# An antibody Fv against Streptomyces spore-associated protein A

The target is spore-associated protein A from Streptomyces, and the sequence used here may represent just one domain of it.

Target sequence: MLTAASLALATPASAAGGIVPYNGACGSGYSVIDYKNISLFGGSDSATVYLTYNGRKNCAVTIQFRTDYKVDMKAAIRVSGGAWDIDSGDYYHYAGPVYTLTNSAGQCVDWYGGFHGIYDGEDNSHCG

Starting Fv: VH: EVQLVQSGAEVKKPGASVKVSCKASGYTFIFRNFHWVRQAPGQGLEWMGRIFMDKGKTNYAQKFQGRVTMTRDTSISTAYMELSRLRSDDTAVYYCAREFLQYWGQGTLVTVSS VL: QSVLTQPPSVSEAPRQRVTISCSGSSSISNGKGGHWYQQLPGKAPKLLIYYNGRKPAGVSDRFSGSKSGTSASLAISGLQSEDEADYYCAAQGNDNYTWVFGGGTKLTVL

Here is the predicted structure of the unmutated complex.
């Protein structure tokens, strides 16, 4: 196995501030290409929204730090300017997966996660 | 920065309805959920319900089921709470709130008197 | 649905410590409760404590929270006159979206 230096950025493990590891919910062929931390009030209670890509489409999933009770969670994604795919509700583990509705290769995407009604994300990202 | 600005005080007669608005500033509104909480004079806080702003799904406290309607207009970043068949014991300050009830509007006094 | 019980009032001298209790919900023992709000006269409530002991950024270290069984406690040390307020505990119901508030405790700093 190659040295750890090339492994570090694909999937965050126990990153500072309570980054929650990716759980694979987007399915086979999708790889993590970005993420945002959504912390409750700047604390360690957090969720992580992941942006993934399979060479044709993007997928987002929002995963919370706890598994012992439901919390208000969201995942949302679109090709920029297009229609949203949104999963919103009370979940124990994660919201999503949600997918760009059309091929997003070479196009910008808008993607967001929500946790306790707090959200983070990005418009017009990953355009290549 | 989060600001929740509510409509002004209202005086109503018993049997009427009231509709209170709550306008949010800043962020993309569609991803926010709003809660409504009221407080009668000299009394405690009472949760009335919530609305999912993206699809308009609502959940109401059982006490208000059948009398309360929560709606939103995403084009103007505004949530609404309407309470019908008002009684004198509906006199209260009505608050909108969000983000784990951390951010609150300034409150709207609704007075129900004959 | 569950009732959160608080004493109607407490008082204590400046610079001392006071504890406000809140009991009656399994949500406290299950990690779904133990939230505390401060309401100054004429103001909207302000979140001080969530999940029994966690604090939003900017809340003074003088405020702390804890739990025992189905009871939560808010402790305020180094009491100051500006701490005079109503304090409410809160929890989620079993559905995880209903909010239940205690009846409130009026704190007087004598």
């Amino acid at each position: 196995m190659l040295t750890a230096a090339s492994l570090a950025l694909a999937t965050p493990a126990s990153a500072a501030g309570g980054i929650v590891p990716y759980n694979g919910a987007c399915g086979s062929g999708y790889s993590v290409i970005d993420y945002k931390n959504i912390s409750l009030f700047g604390g360690s209670d957090s969720a992580t929204v992941y942006l993934t890509y399979n060479g044709r489409k993007n997928c987002a999933v929002t995963i919370q730090f706890r598994t012992d009770y439901k919390v208000d969670m969201k995942a949302a994604i679109r090709v920029s300017g297009g229609a949203w795919d949104i999963d919103s509700g009370d979940y124990y583990h994660y919201a999503g997966p949600v997918y760009t509705l059309t091929n997003s290769a070479g196009q910008c995407v808008d993607w967001y996660g929500g946790f306790h009604g707090i959200y983070d994300g990005e418009d017009n990202s990953h355009c290549g | 920065e989060v600001q929740l600005v509510q409509s002004g005080a209202e005086v109503k007669k018993p049997g009427a309805s009231v509709k209170v608005s709550c306008k949010a500033s800043g962020y993309t509104f569609i991803f926010r959920n709003f809660h409504w909480v009221r407080q009668a004079p000299g009394q405690g806080l009472e949760w009335m319900g919530r609305i999912f702003m993206d699809k308009g799904k609502t959940n109401y406290a059982q006490k208000f089921q059948g009398r309360v309607t929560m709606t939103r207009d995403t084009s103007i970043s505004t949530a609404y709470m309407e309470l019908s068949r008002l009684r004198s014991d509906d006199t209260a300050v009505y608050y909108c709130a969000r983000e784990f009830l951390q951010y609150w509007g300034q409150g709207t006094l609704v007075t129900v008197s004959s | 649905q569950s009732v959160l019980t608080q004493p109607p009032s407490v008082s204590e001298a400046p610079r001392q410590r006071v504890t406000i209790s809140c009991s009656g919900s399994s949500s406290i023992s299950n990690g779904k409760g133990g939230h505390w709000y401060q309401q100054l006269p004429g103001k909207a409530p302000k979140l001080l404590i969530y999940y029994n002991g966690r604090k939003p950024a900017g809340v003074s270290d003088r405020f702390s929270g804890s739990k025992s069984g189905t009871s939560a406690s808010l402790a305020i040390s180094g009491l100051q006159s500006e701490d005079e307020a109503d304090y409410y505990c809160a929890a989620q119901g079993n559905d995880n979206y209903t909010w239940v508030f205690g009846g409130g405790t009026k704190l007087t700093v004598l």

The site combines a face of beta strands with the neighbouring loops. The strands present the target's D72, K74, I86, S88 and D90, along with I118 and Y119, while the loops contribute L40, F41, Y69, W84 and H116. Antibody residues are labelled heavy or light and numbered sequentially along each chain. Every structure and outcome here is a prediction, with no measured affinity behind it. Each variant is built on the best design so far and compared with it.

## Light CDR2 and heavy CDR3 at the target's loops

Light Y51F/P56A gives a large predicted loss. In the starting model, light Y51 lies against the target's Y69 and hydrogen bonds to Y69 and H116, while light P56 rests on the target's F41. Phenylalanine keeps the ring but cannot make the hydroxyl's bonds, and alanine offers less surface than proline. The variant has no reliable placement on the target, and either mutation could be responsible.

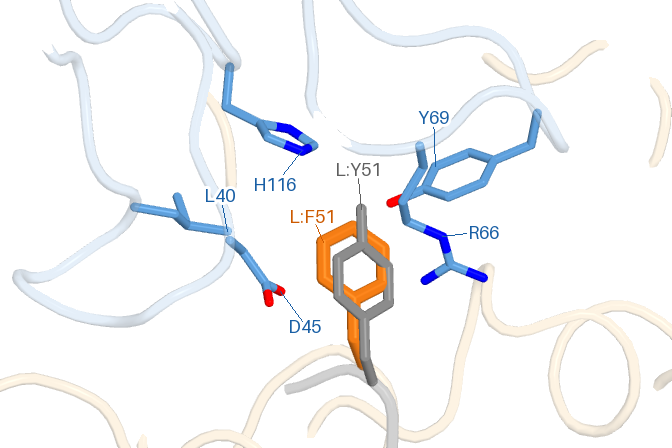
Light Y51F laid onto the earlier pose near target L40, Y69 and H116, with the old side chain gray, the new one orange and the target's residues blue. Here and below, any dashes link polar atoms that lie close in one sampled model; only those that persist from model to model count as bonds in the text.

Light Y51K alone is also a large predicted loss, again without a trustworthy model of the complex. Lysine can donate hydrogen bonds, but it replaces a flat ring with a flexible, charged chain, not far from the target's R66. The likely lesson is that this spot suits tyrosine's combination of aromatic surface and a neutral polar tip.

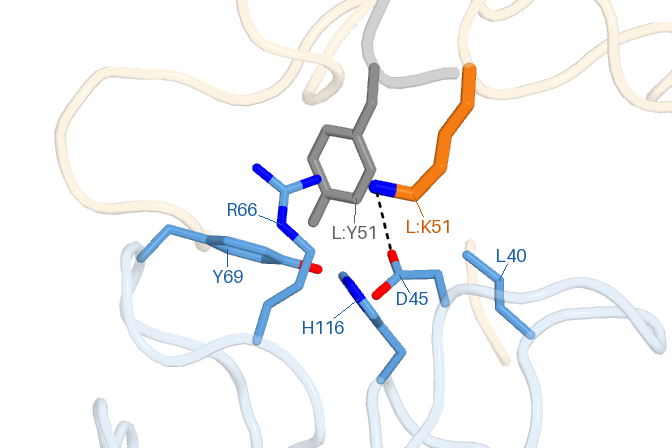
Light Y51K, shown with target L40, D45, R66, Y69 and H116.

Heavy F100W brings a predicted loss. The phenylalanine sits against the target's L40, F41 and H116 and shares a backbone hydrogen bond with H116. Tryptophan keeps the F41 and H116 contacts but gives up L40 and that bond. Light Y51 picks up L40, yet heavy R32 loses its bond to the target's G117, and light R54 and P56 lose packing too. The larger ring probably crowds this junction and unsettles its neighbours.

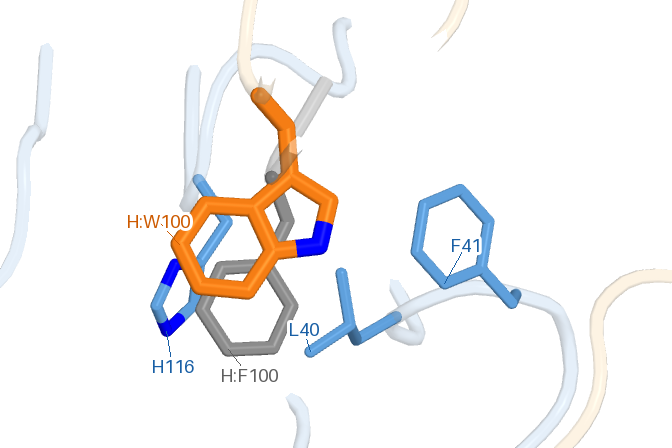
Heavy F100W beside target L40, F41 and H116.

## The CDR3 loops and the edges of the strands

With light G93I/N96T the result is a predicted loss. Light position 93 makes no lasting target contact as either residue, and threonine at 96 drops the asparagine's contact with the target's K70. A new contact between light Y97 and the target's D90 does not compensate. Two beta-branched residues might also constrain the loop awkwardly, though the contacts cannot show that.

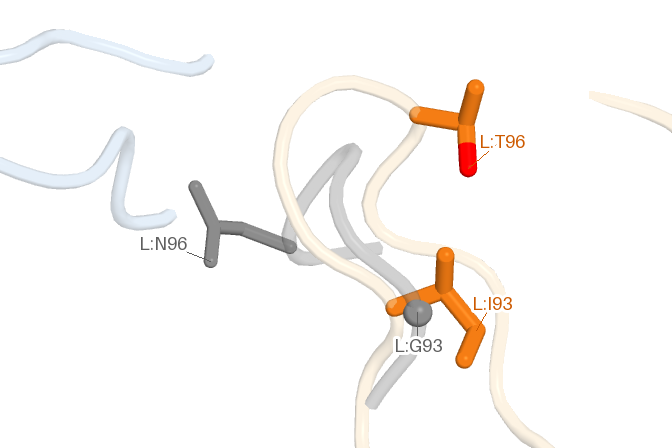
Light G93I and N96T, with the old binder laid onto the new pose and no target residue near enough to draw.

Heavy R32G/R50W produces a large predicted loss. Heavy R32 had lain against the target's Y119 and hydrogen bonded to the G117 backbone, and heavy R50 had formed a salt bridge with the target's D90. One mutation removes a side chain, and the other puts a bulky neutral ring opposite an acid. No dependable pose emerges, so their separate effects are unknown.

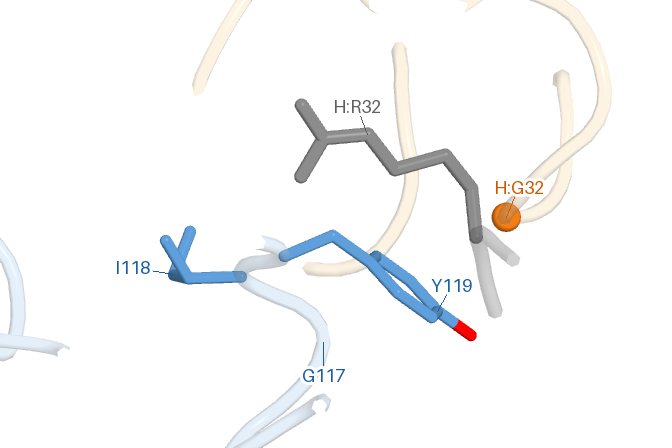
Heavy R32G next to target G117, I118 and Y119.

Heavy F100P with light D95G yields a predicted gain and becomes the best design so far. Proline gives up the phenylalanine's contacts and only grazes the target's G117, while light position 95 has no persistent contact before or after. The Fv shifts on the target. Heavy E99 takes over from heavy D54 as the salt-bridge partner of the target's K74, heavy I30 reaches the target's I86, and light Y51 bonds to the target's H116 backbone. Heavy Q102 and light L47 leave the target's F41. The benefit seems to come from this new seating, which cannot be assigned to either mutation alone.

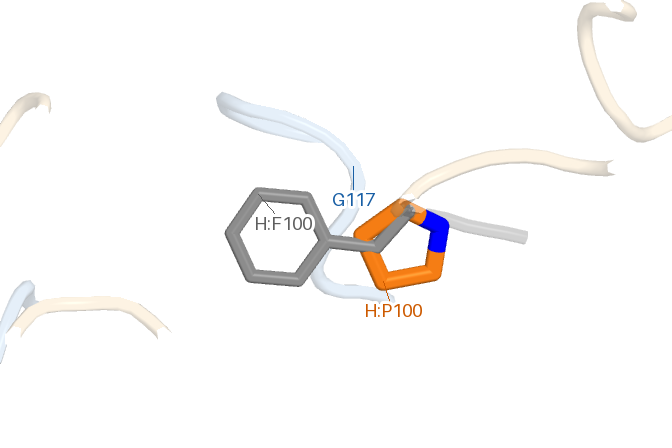
Heavy F100P near target G117, with the old binder laid onto the new pose.

## Heavy CDR1 and the light-chain rim

For heavy F31V/N33W the prediction is a large loss, with no convincing placement of the Fv. Heavy F31 had covered the target's A76, I86 and Y112, with a backbone hydrogen bond to Y119. Heavy N33 had hydrogen bonded to the target's D72 and K74. A small amide suits that charged pair because it both donates and accepts bonds. Tryptophan probably fits badly there, although the shorter valine may contribute too.

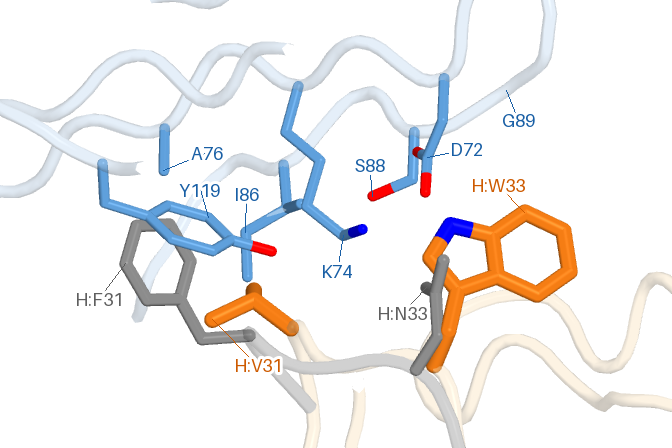
Heavy F31V and N33W laid onto the earlier pose, among target D72, K74, A76, I86 and Y119.

Light K32L/N94K registers a predicted gain, and both mutations are carried forward. Light K32 had touched the target's Y69 and H116, whereas leucine only brushes H116. Light position 94, previously without a regular contact, now lays its lysine against Y69, and heavy F52 adds contact with the target's D90. A lysine's hydrocarbon stem can pack well against a ring, but this one also brings its charge near the target's R66. The contacts therefore explain the gain only partly.

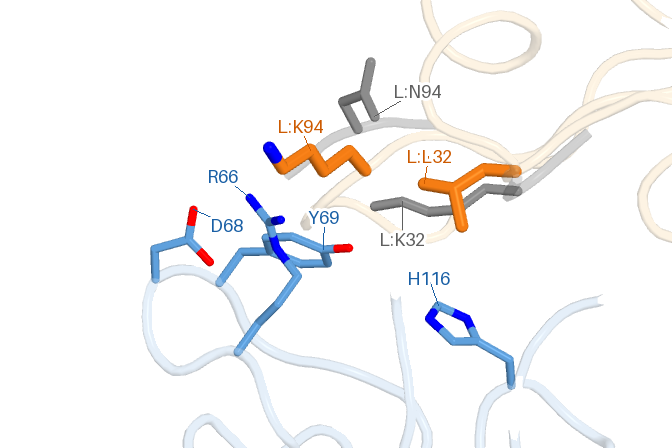
Light K32L and N94K with target R66, D68, Y69 and H116.

Heavy F31L, on its own, is a predicted gain and is kept. Leucine leaves the target's A76 and Y112, retains I86 and the backbone bond to Y119, and adds packing against W84 and Y119. Heavy I30 now reaches the target's W84 as well, and light L32 settles against the target's H116. Leucine appears to fit this hydrophobic patch better than the rigid phenyl ring, while reaching farther than valine could.

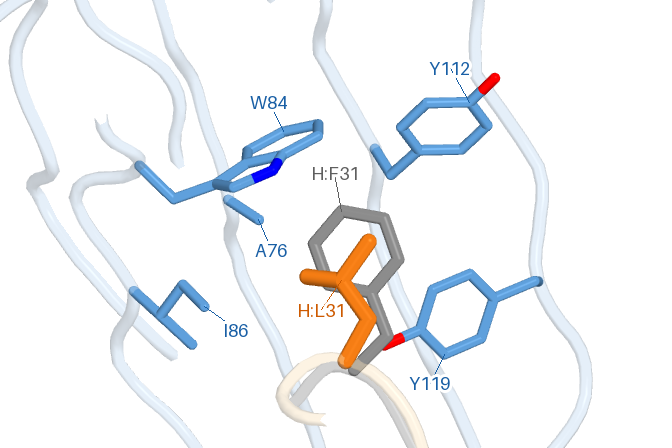
Heavy F31L amid target A76, W84, I86, Y112 and Y119.

## The heavy chain across the strand face

Heavy F52N/D54N leads to a large predicted loss. Heavy F52 had spread over the target's D72, S88, G89 and D90, where the glycine leaves room for a flat ring. Asparagine offers only a hydrogen bond to S88. At heavy position 54, the amide keeps contact with the target's I86 but loses the aspartate's bonds to the S88 side chain and backbone.

Three salt bridges also disappear: heavy R50 to target D90, heavy K55 to target D87 and heavy E99 to target K74. New hydrogen bonds from heavy K55 and light Y97 do not make up the difference, which suggests that the packing and charge pairs here support one another.

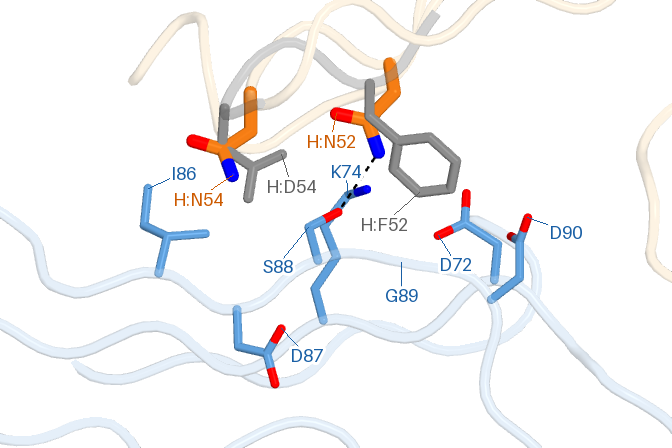
Heavy F52N and D54N facing target D72, K74 and the strand from I86 to D90.

Heavy R32Y with light Q92K leaves the prediction essentially unchanged, and the pair is not kept. Tyrosine preserves the arginine's packing against the target's Y119 but not its bond to G117, and lysine loses the glutamine's bond to the target's H116. The salt bridge from heavy E99 and contacts from heavy D54 and light K94 also go, while light K67 gains a hold on the target's G42. Either these changes offset each other or the lost contacts are individually dispensable.

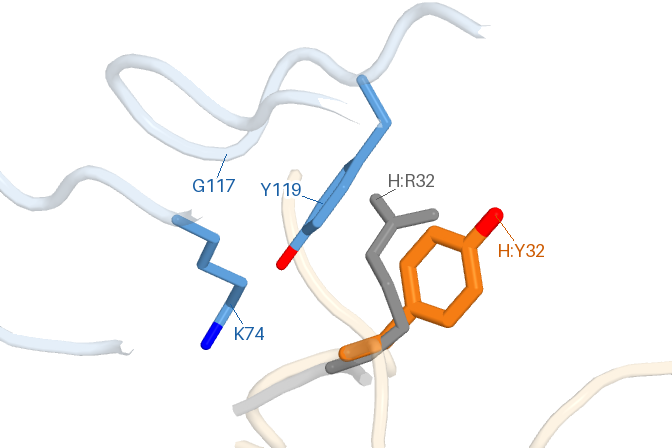
Heavy R32Y with target K74, G117 and Y119.

A predicted loss follows heavy F52Y/K55M. Tyrosine keeps most of the phenylalanine's packing and adds hydrogen bonds to the target's D72 and D90. Methionine, however, gives up the lysine's salt bridge with the target's D87 and scarcely meets S88, and heavy D54 loses its bond to the S88 backbone. The missing charge pair is a plausible cause, but the tyrosine is never tested alone.

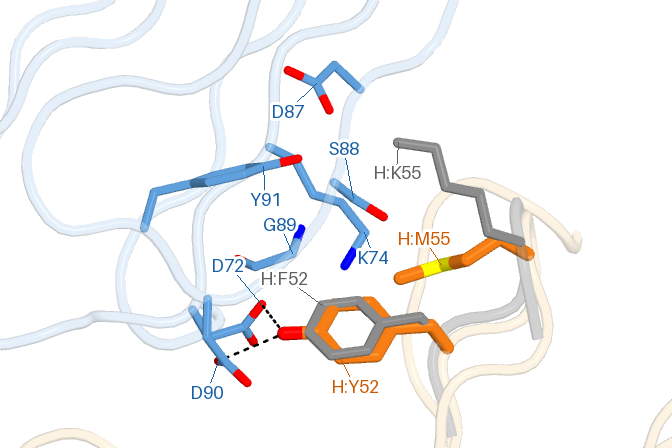
Heavy F52Y and K55M opposite target D72, D87, S88, G89 and D90.

Heavy F52G with light Y51L also comes out as a predicted loss. Glycine abandons the phenylalanine's contacts across the strands. Light Y51 had by now been touching the target's L40, H116 and I118 and bonding to the H116 backbone, and leucine retains only I118. Light L32, Q92 and Y97 make new contacts, but heavy R50 loses its salt bridge to the target's D90, and heavy L31 and D54 each lose a hydrogen bond. Both rings probably help seat the Fv, though their contributions cannot be separated here.

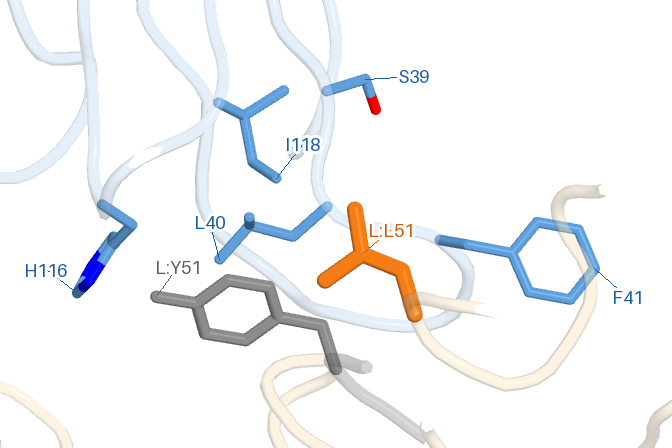
Light Y51L near target L40, F41, H116 and I118.

## The margins near target W84 and Y69

Heavy I30N with light G53N makes for a predicted loss. Heavy I30 had rested on the target's W84 and I86, and asparagine keeps only a glancing contact with I86. Light position 53 loses its faint contact with the target's F41. Heavy D54 and K55 gain contacts along the strand, while heavy E99 leaves the target's G117. A polar amide seems ill suited to the hydrophobic patch, although replacing the light-chain glycine may carry its own cost.

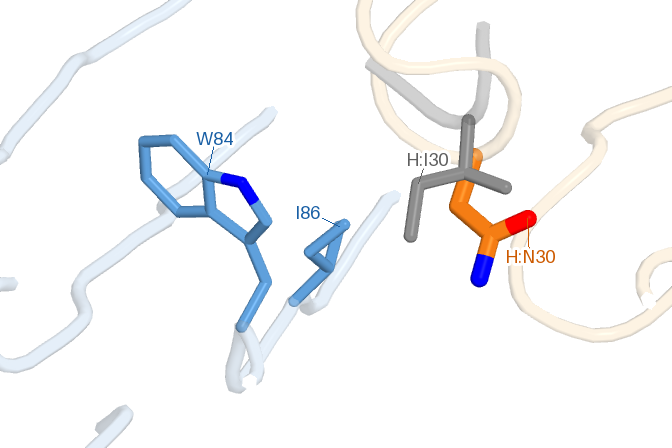
Heavy I30N alongside target W84 and I86.

Heavy I30L makes no appreciable predicted difference, so isoleucine stays. Leucine holds the target's I86 but lets go of W84. As in the preceding variant, heavy D54 gains packing on the target's S88 and heavy E99 leaves G117, so those shifts are unlikely to explain that loss. Hydrophobic contact with I86 may be enough here.

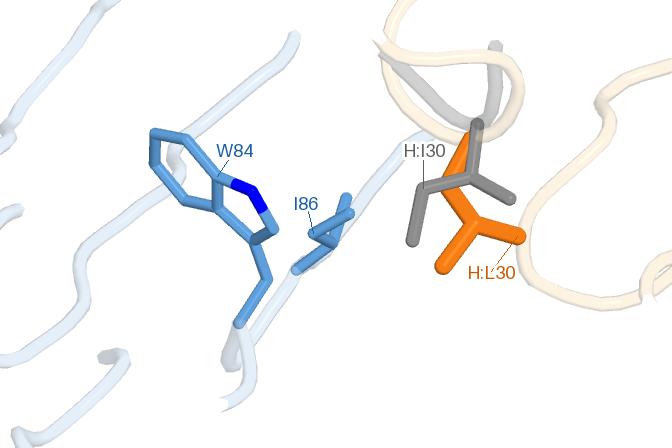
Heavy I30L alongside target W84 and I86.

Light G95Y is likewise neutral in the prediction and is not adopted. Glycine only skims the target's Y69 and K70, whereas tyrosine lies against Y69. Meanwhile, heavy I30 loses the target's W84. There is evidently room for a ring at this edge, but filling it brings no net advantage.

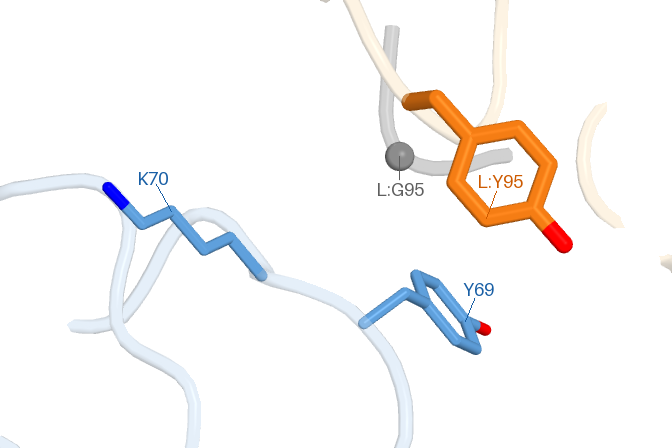
Light G95Y beside target Y69 and K70.

## The assembled interface

The best design overall is the one reached with heavy F31L. It carries heavy F31L/F100P and light K32L/N94K/D95G, has a confidently modelled interface, and represents a large predicted gain over the start.

Final Fv: VH: EVQLVQSGAEVKKPGASVKVSCKASGYTFILRNFHWVRQAPGQGLEWMGRIFMDKGKTNYAQKFQGRVTMTRDTSISTAYMELSRLRSDDTAVYYCAREPLQYWGQGTLVTVSS VL: QSVLTQPPSVSEAPRQRVTISCSGSSSISNGLGGHWYQQLPGKAPKLLIYYNGRKPAGVSDRFSGSKSGTSASLAISGLQSEDEADYYCAAQGKGNYTWVFGGGTKLTVL

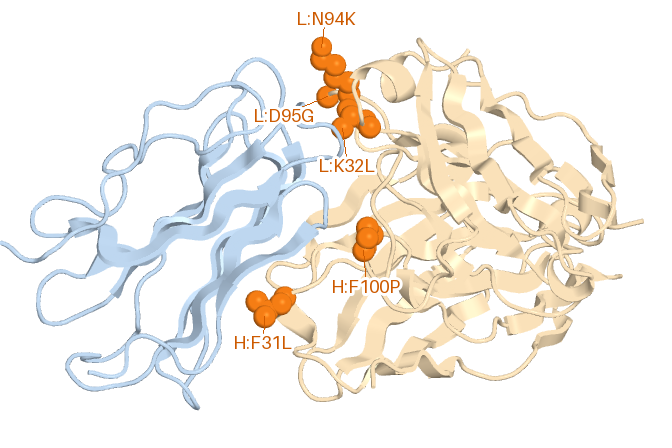
The whole final complex, with the target pale blue, the binder pale orange and the side chains that differ from the start as orange spheres.

The predictions favor aliphatic side chains at heavy 30 and 31 against the target's W84 and I86, with leucine at 31 also reaching Y119. That preference is the one gain traced to a single mutation. Across the strands, they favor a flat ring at heavy 52 over the target's S88 and G89, surrounded by matched polar groups. Heavy N33 meets the target's D72 and K74, heavy R50 meets D72 and D90, heavy D54 meets S88, heavy K55 meets D87, and heavy E99 meets K74. Most of this evidence comes from paired mutations, so it supports the network more firmly than any one member.

At the loops, the models favor tyrosine at light 51 against the target's L40, H116 and I118. They also favor proline at heavy 100 together with glycine at light 95, and leucine at light 32 together with lysine at light 94. The changes to avoid are lysine at light 51, tryptophan at heavy 100, and combinations that strip the ring from heavy 52 or put bulky or neutral groups in place of the partners of the target's charged strand residues.